Nanobody substitutions against a GIY-YIG domain-containing protein

The target is a GIY-YIG domain-containing protein: MEEKKETIQKNYTYILKCSDGTLYTGWTNDLTKRLKAHNDGRGARYTKTRRPVALAYYESFCSKEEAMRREYEIKHLTRKEKEKLIQNQKENPA

Starting nanobody: QVQLQESGGGLVQPGGSLRLSCAASGGSLGNYQTSWVRQAPGEGREWVSSIIWFIDEDFYADSVKGRFTIARDNVKNTLYLLMDSLKSDDTAVYYCAKFGSAYEAGGKPHWGQGTQVTVSS

Co-folded model of the target and the binder:
Amino acid sequence: MEEKKETIQKNYTYILKCSDGTLYTGWTNDLTKRLKAHNDGRGARYTKTRRPVALAYYESFCSKEEAMRREYEIKHLTRKEKEKLIQNQKENPA
Amino acid sequence: QVQLQESGGGLVQPGGSLRLSCAASGGSLGNYQTSWVRQAPGEGREWVSSIIWFIDEDFYADSVKGRFTIARDNVKNTLYLLMDSLKSDDTAVYYCAKFGSAYEAGGKPHWGQGTQVTVSS
């Protein structure tokens, strides 16, 4: 659950919500650092003009190859399919 | 629907401090990612700081790191921005923003009305 307590390197595929309502897909080995980079305007050209961005979805993997493969798969999903991924991941506490 | 109301802005001298508040009503800040963003006259929006729920970490733009602190009070359902060592470049309207759940994904973030911060000697 909390990344601070794990010693094993993790890799992530993630989806961001952008401020214009569009979605962005990426991968990283440091989700925290990458999200900061996006909001600082150093993440991607797409997200630079659509800040702030928020984490909407992530999956973790032991290898970067798995995360990169999953990123490719998710990038080729339709908007509706990406929304299903986001909906199925529980982010909303009472 | 959730509504956000910023307060705590004002006129302050360089080197001064302010605490901004963003009170949420009609819905919870909850585990949703929340941010402070500012806009100076004639400029685009500039990200200032965010809280990211799943790792419970606070993030800051390089221009404010070490001077600003983001915090929240879940009991009062309020987001804060503690601003120290203010500079004239910090003059802007400050907005809080909240992203919703997946069911709100088709929509844009919820924005407050903004609070003016003016730093001048």

All structures and outcomes here are computed from predicted binding interfaces rather than measured.

1. Problem: Binder G30, in CDR1, makes no lasting contact with the target. Does G30->S loosen the predicted hold? Solution: No, the hold is about that of the parent, the best design so far, which is kept. Serine finds no steady partner either, so this position probably contributes little.

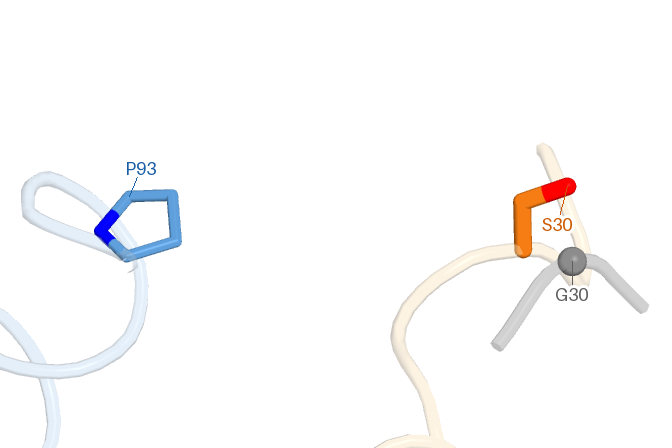
G30->S near target P93, with the old side chain gray, the new one orange and target residues blue. These views use one predicted model apiece and draw its polar contacts as dashes; the description keeps to bonds found in a majority of the models.

2. Problem: Binder F99, in CDR3, rests against target K17, P52, V53 and A54. What is the predicted verdict on F99->S? Solution: Strongly detrimental. The candidate has no reliable bound position, probably because a small polar side chain cannot cover the largely nonpolar patch under the ring.

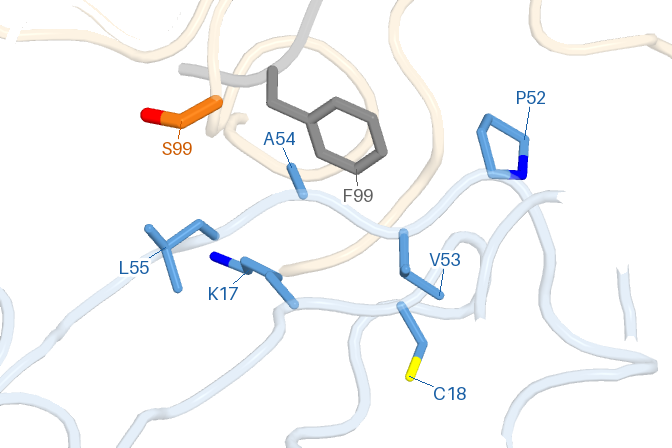
F99->S among target K17, P52, V53 and A54.

3. Problem: Binder I55, in CDR2, leans on target T32. How is I55->V classified for predicted affinity? Solution: Affinity-reducing. The binder's placement becomes uncertain. Valine is one carbon smaller and may fall short of T32.

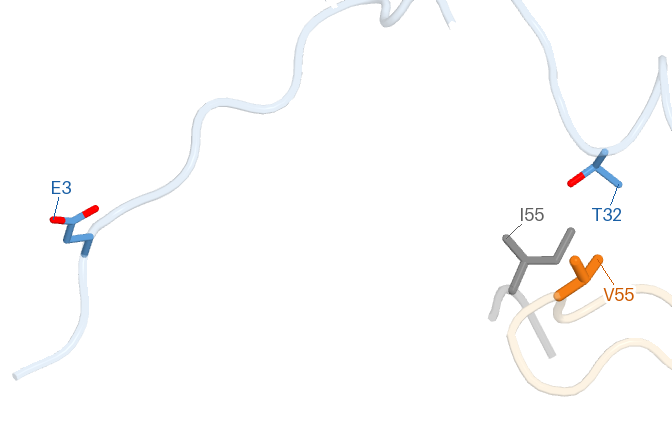
I55->V beside target E3 and T32.

4. Problem: Binder G107, in CDR3, only grazes target G21. Does G107->S weaken the modelled grip? Solution: Yes, the grip is reduced, and no dependable complex emerges. The loop may need glycine's small size or backbone freedom here.

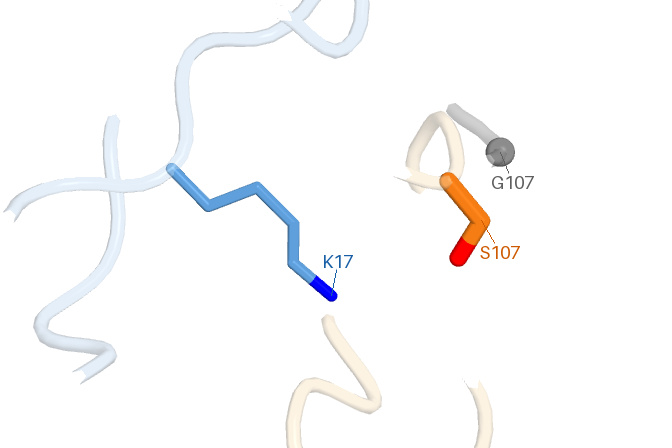
G107->S near target K17.

5. Problem: Binder A105, in CDR3, has no consistent target partner. What is the computed verdict on A105->P? Solution: Detrimental, with no clear binding arrangement. Lost contacts do not explain this, though proline's constrained backbone could distort the loop.

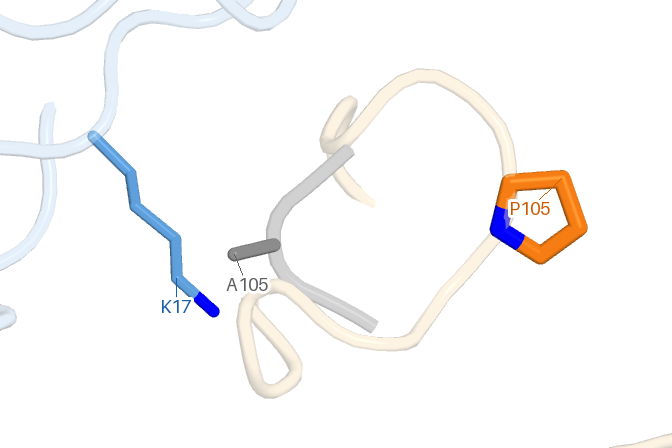
A105->P near target K17, with the candidate laid onto the parent's pose.

6. Problem: F99->Y adds a hydroxyl to the binder ring that meets target K17, P52, V53 and A54. Is it expected to enhance affinity, reduce it or be neutral? Solution: It reduces predicted affinity and leaves the docking in doubt. The patch may offer the hydroxyl neither room nor a hydrogen-bond partner.

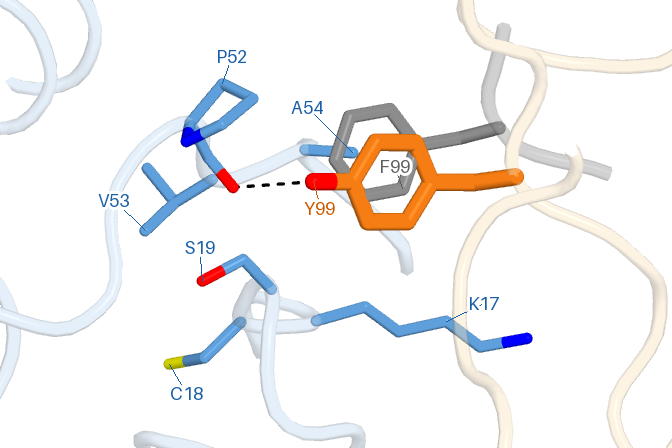
F99->Y among target K17, S19, P52 and A54.

7. Problem: F99->I puts a branched hydrocarbon in place of that same ring. Does the predicted hold suffer? Solution: Yes, greatly, and the binder cannot be placed with confidence. Hydrophobicity alone seems insufficient, since isoleucine lacks the ring's reach and flat face.

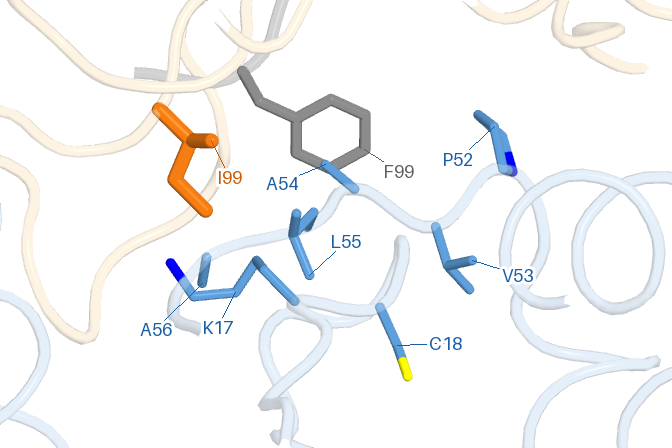
F99->I among target K17, P52, V53 and A54.

8. Problem: F99->M replaces the ring on that target patch with a long, flexible side chain. What is the modelled verdict? Solution: Strongly detrimental, with no convincing complex. Taken together, the substitutions at binder position 99 suggest a need for a rigid, flat, nonpolar group.

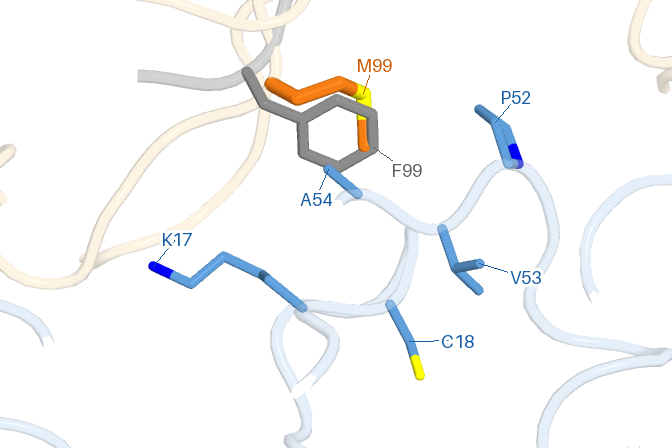
F99->M among target K17, C18, P52 and A54.

9. Problem: G107->Y adds a ring where the binder's glycine brushes target G21. How does its predicted affinity compare with the parent's? Solution: It is much lower, and the bound position is unresolved. Tyrosine costs more than serine, as might happen in a turn with little spare room.

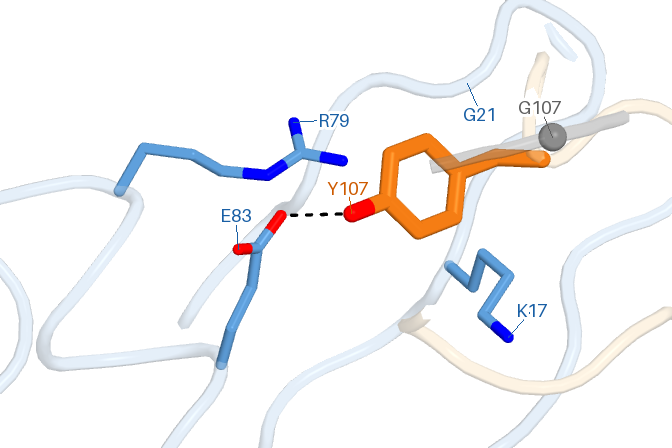
G107->Y near target K17, G21, R79 and E83.

10. Problem: Binder S101, in CDR3, hydrogen-bonds through its backbone to target K17. Does S101->F reduce the computed hold? Solution: No, it is essentially unaffected, and the parent stays. The bond survives, presumably because it needs no particular side chain. The ring also meets target K90, without evident gain.

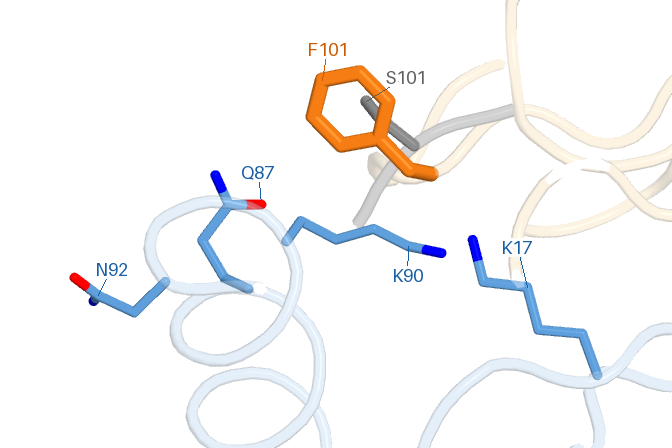
S101->F near target K17, Q87, K90 and N92.

11. Problem: Binder A102, in CDR3, just reaches target K17. What is the predicted verdict on A102->R? Solution: Neutral, so it is not kept. Arginine hydrogen-bonds to the backbones of target A56 and Q89 and lies against A56 and I86. Binder Y32 gains contacts with target A54 and L55, but binder G100 loses its backbone bond to target K17. Gains and losses may cancel.

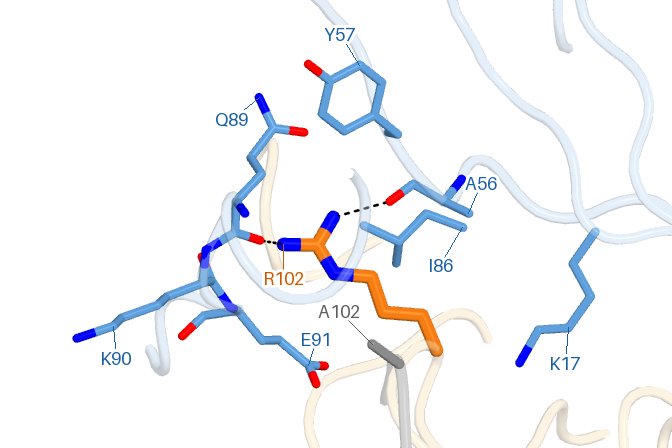
A102->R among target K17, A56, I86 and Q89.

12. Problem: Binder P109, in CDR3, sits against S19 in a target loop. How is P109->S classified for modelled affinity? Solution: Strongly affinity-reducing, with no trustworthy placement. Proline probably both supplies a contact surface and braces CDR3.

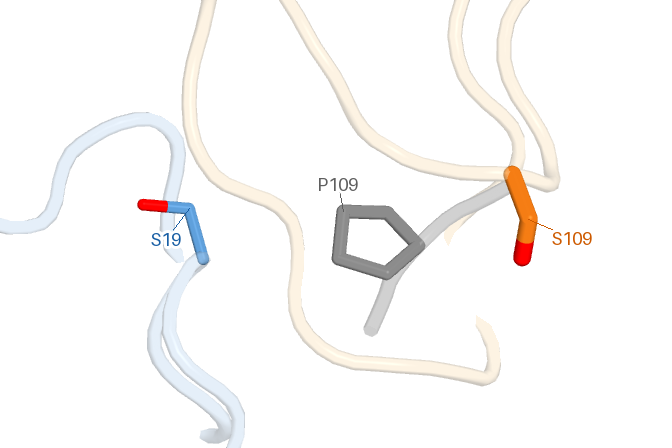
P109->S beside target S19, with the candidate laid onto the parent's pose.

13. Problem: Binder G100, in CDR3, makes a backbone hydrogen bond to target K17. Does G100->D weaken the expected grip? Solution: Yes, and the complex becomes uncertain. Although aspartate can pair with lysine, a side chain here may crowd the interface or disturb the backbone shape behind that bond.

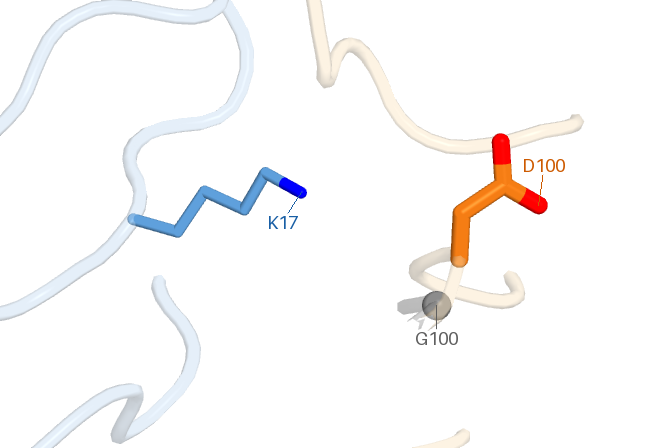
G100->D beside target K17.

14. Problem: A102->I enlarges the binder alanine that skims target K17. What is the computed verdict? Solution: Strongly beneficial, and this candidate becomes the parent. Isoleucine nestles against target K17, E83 and I86, and its backbone hydrogen-bonds to target E91. Binder F54 also gains contact with target P93. The branched hydrocarbon probably fills a gap between strand and helix, lined by I86 and the carbon stems of the charged residues.

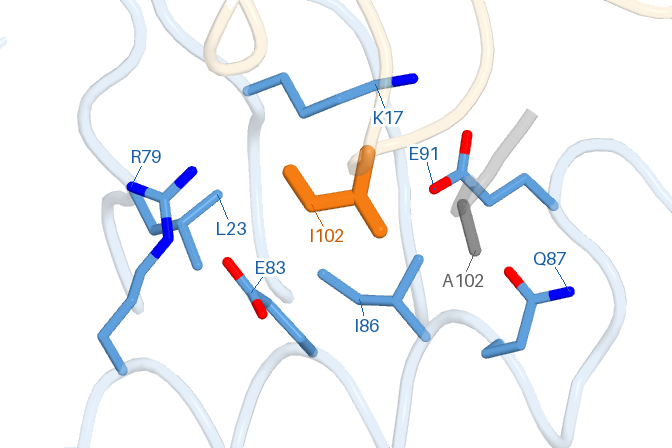
A102->I among target K17, E83, I86 and E91.

15. Problem: Binder F54, in CDR2, lies against target L55, A56, Y58 and P93. How is F54->S classified for predicted affinity? Solution: Affinity-enhancing, so it joins A102->I in the parent. Serine only grazes target E91, and contacts alone do not explain the gain. The bulky ring may fit awkwardly along this strand.

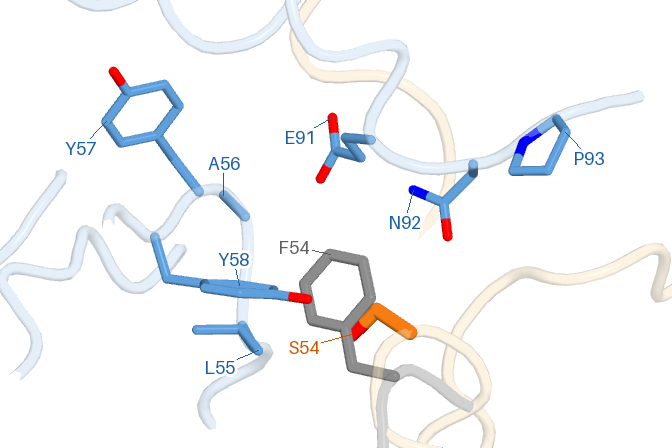
F54->S near target L55, A56, Y58, E91 and P93.

16. Problem: Binder G106, in CDR3, lightly brushes target G21 and R79. Does G106->N loosen the modelled hold? Solution: No, it is about the same, and the parent stays. Asparagine keeps only the faint G21 contact, while binder W47 gains one with target K36. There seems to be room for a side chain but little for it to grip.

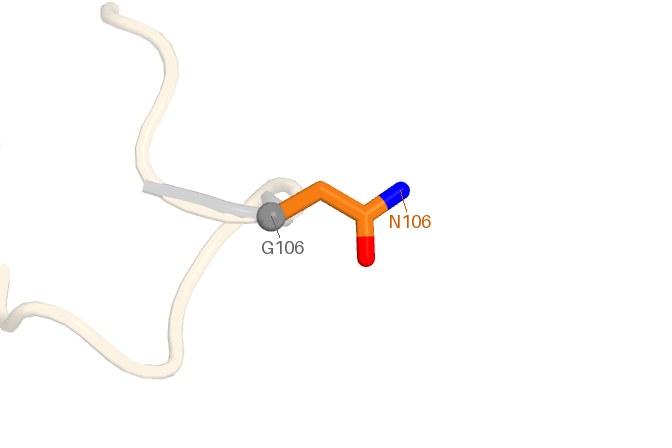
G106->N, with no target residue close enough to be drawn.

17. Problem: Binder E57, in CDR2, touches target T32, while binder I102 meets target K17, E83 and I86. What is the predicted verdict on E57->N/I102->R? Solution: Detrimental, so neither is kept. Asparagine hydrogen-bonds to T32, but arginine trades isoleucine's partners for target N92. Binder S101 gains a backbone bond to target K17, and binder A105 replaces Y103 against target E83. Losing the isoleucine packing is the likely cost, though the substitutions are not separated.

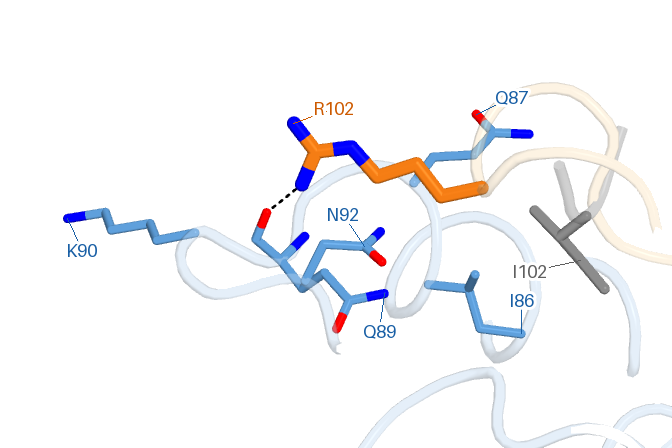
I102->R near target I86, K90 and N92, with the parent laid onto the candidate's pose.

18. Problem: Binder S54 scarcely reaches target E91, and binder S101 has only glancing contact with target K17 and E91. How is S54->L/S101->D classified for computed affinity? Solution: Affinity-enhancing, and both are carried forward. Leucine lies along target L55, A56, Y57 and Y58, while aspartate brushes target K17 and K90. Binder N31 and Y32 also engage K90, and binder Q33 gains a hydrogen bond to the backbone of target L55. Leucine may cover the strand without phenylalanine's rigid bulk, and aspartate may complement the lysines, but neither can be credited alone.

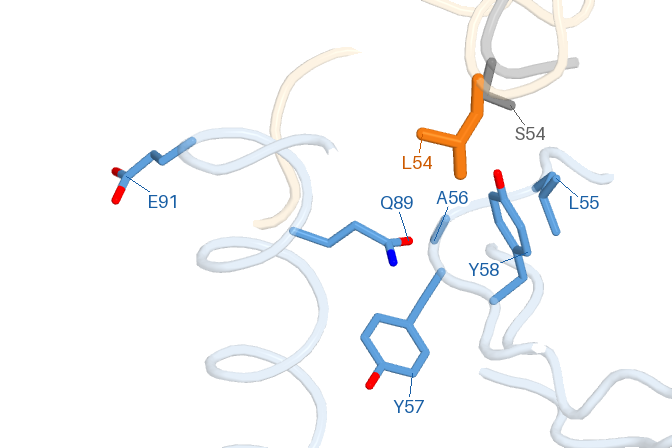
S54->L beside target L55, A56, Y57 and Y58.

The best design overall carries F54->L/S101->D/A102->I and has a confidently predicted interface that ranks far above the start: QVQLQESGGGLVQPGGSLRLSCAASGGSLGNYQTSWVRQAPGEGREWVSSIIWLIDEDFYADSVKGRFTIARDNVKNTLYLLMDSLKSDDTAVYYCAKFGDIYEAGGKPHWGQGTQVTVSS

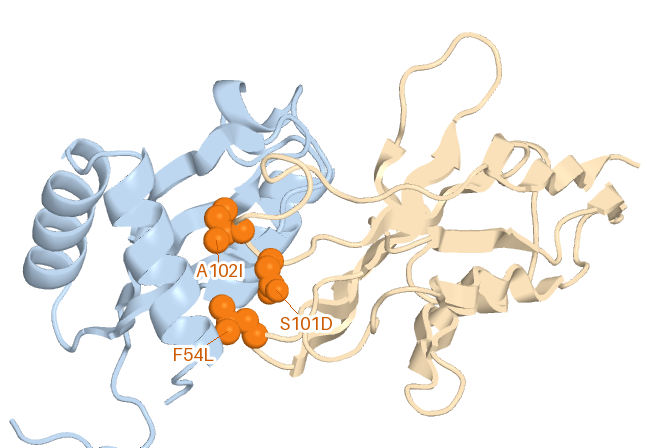
The final complex, with the target pale blue, the binder pale orange and side chains that differ from the start as orange spheres.

What does this target want from a binder? The predictions favor closely fitted nonpolar side chains in CDR3: phenylalanine at 99 on the patch around target K17, P52, V53 and A54, isoleucine at 102 between target K17 and the helix bearing E83 and I86, and proline at 109 against target S19. They also favor leucine at 54, along the target strand, when paired with aspartate at 101.

Unvaried binder residues complete the modelled interface. Q33 hydrogen-bonds to the target backbone, V37 and W111 meet target P52, W47 and F59 cover the helix around target K36, and D62 forms a salt bridge with that lysine.

The predictions argue against replacing binder F99, even with tyrosine, adding side chains at G100 or G107, shortening I55 or putting proline at 105. Extra contacts alone, as with phenylalanine at 101 or arginine at 102, bring no expected gain in affinity.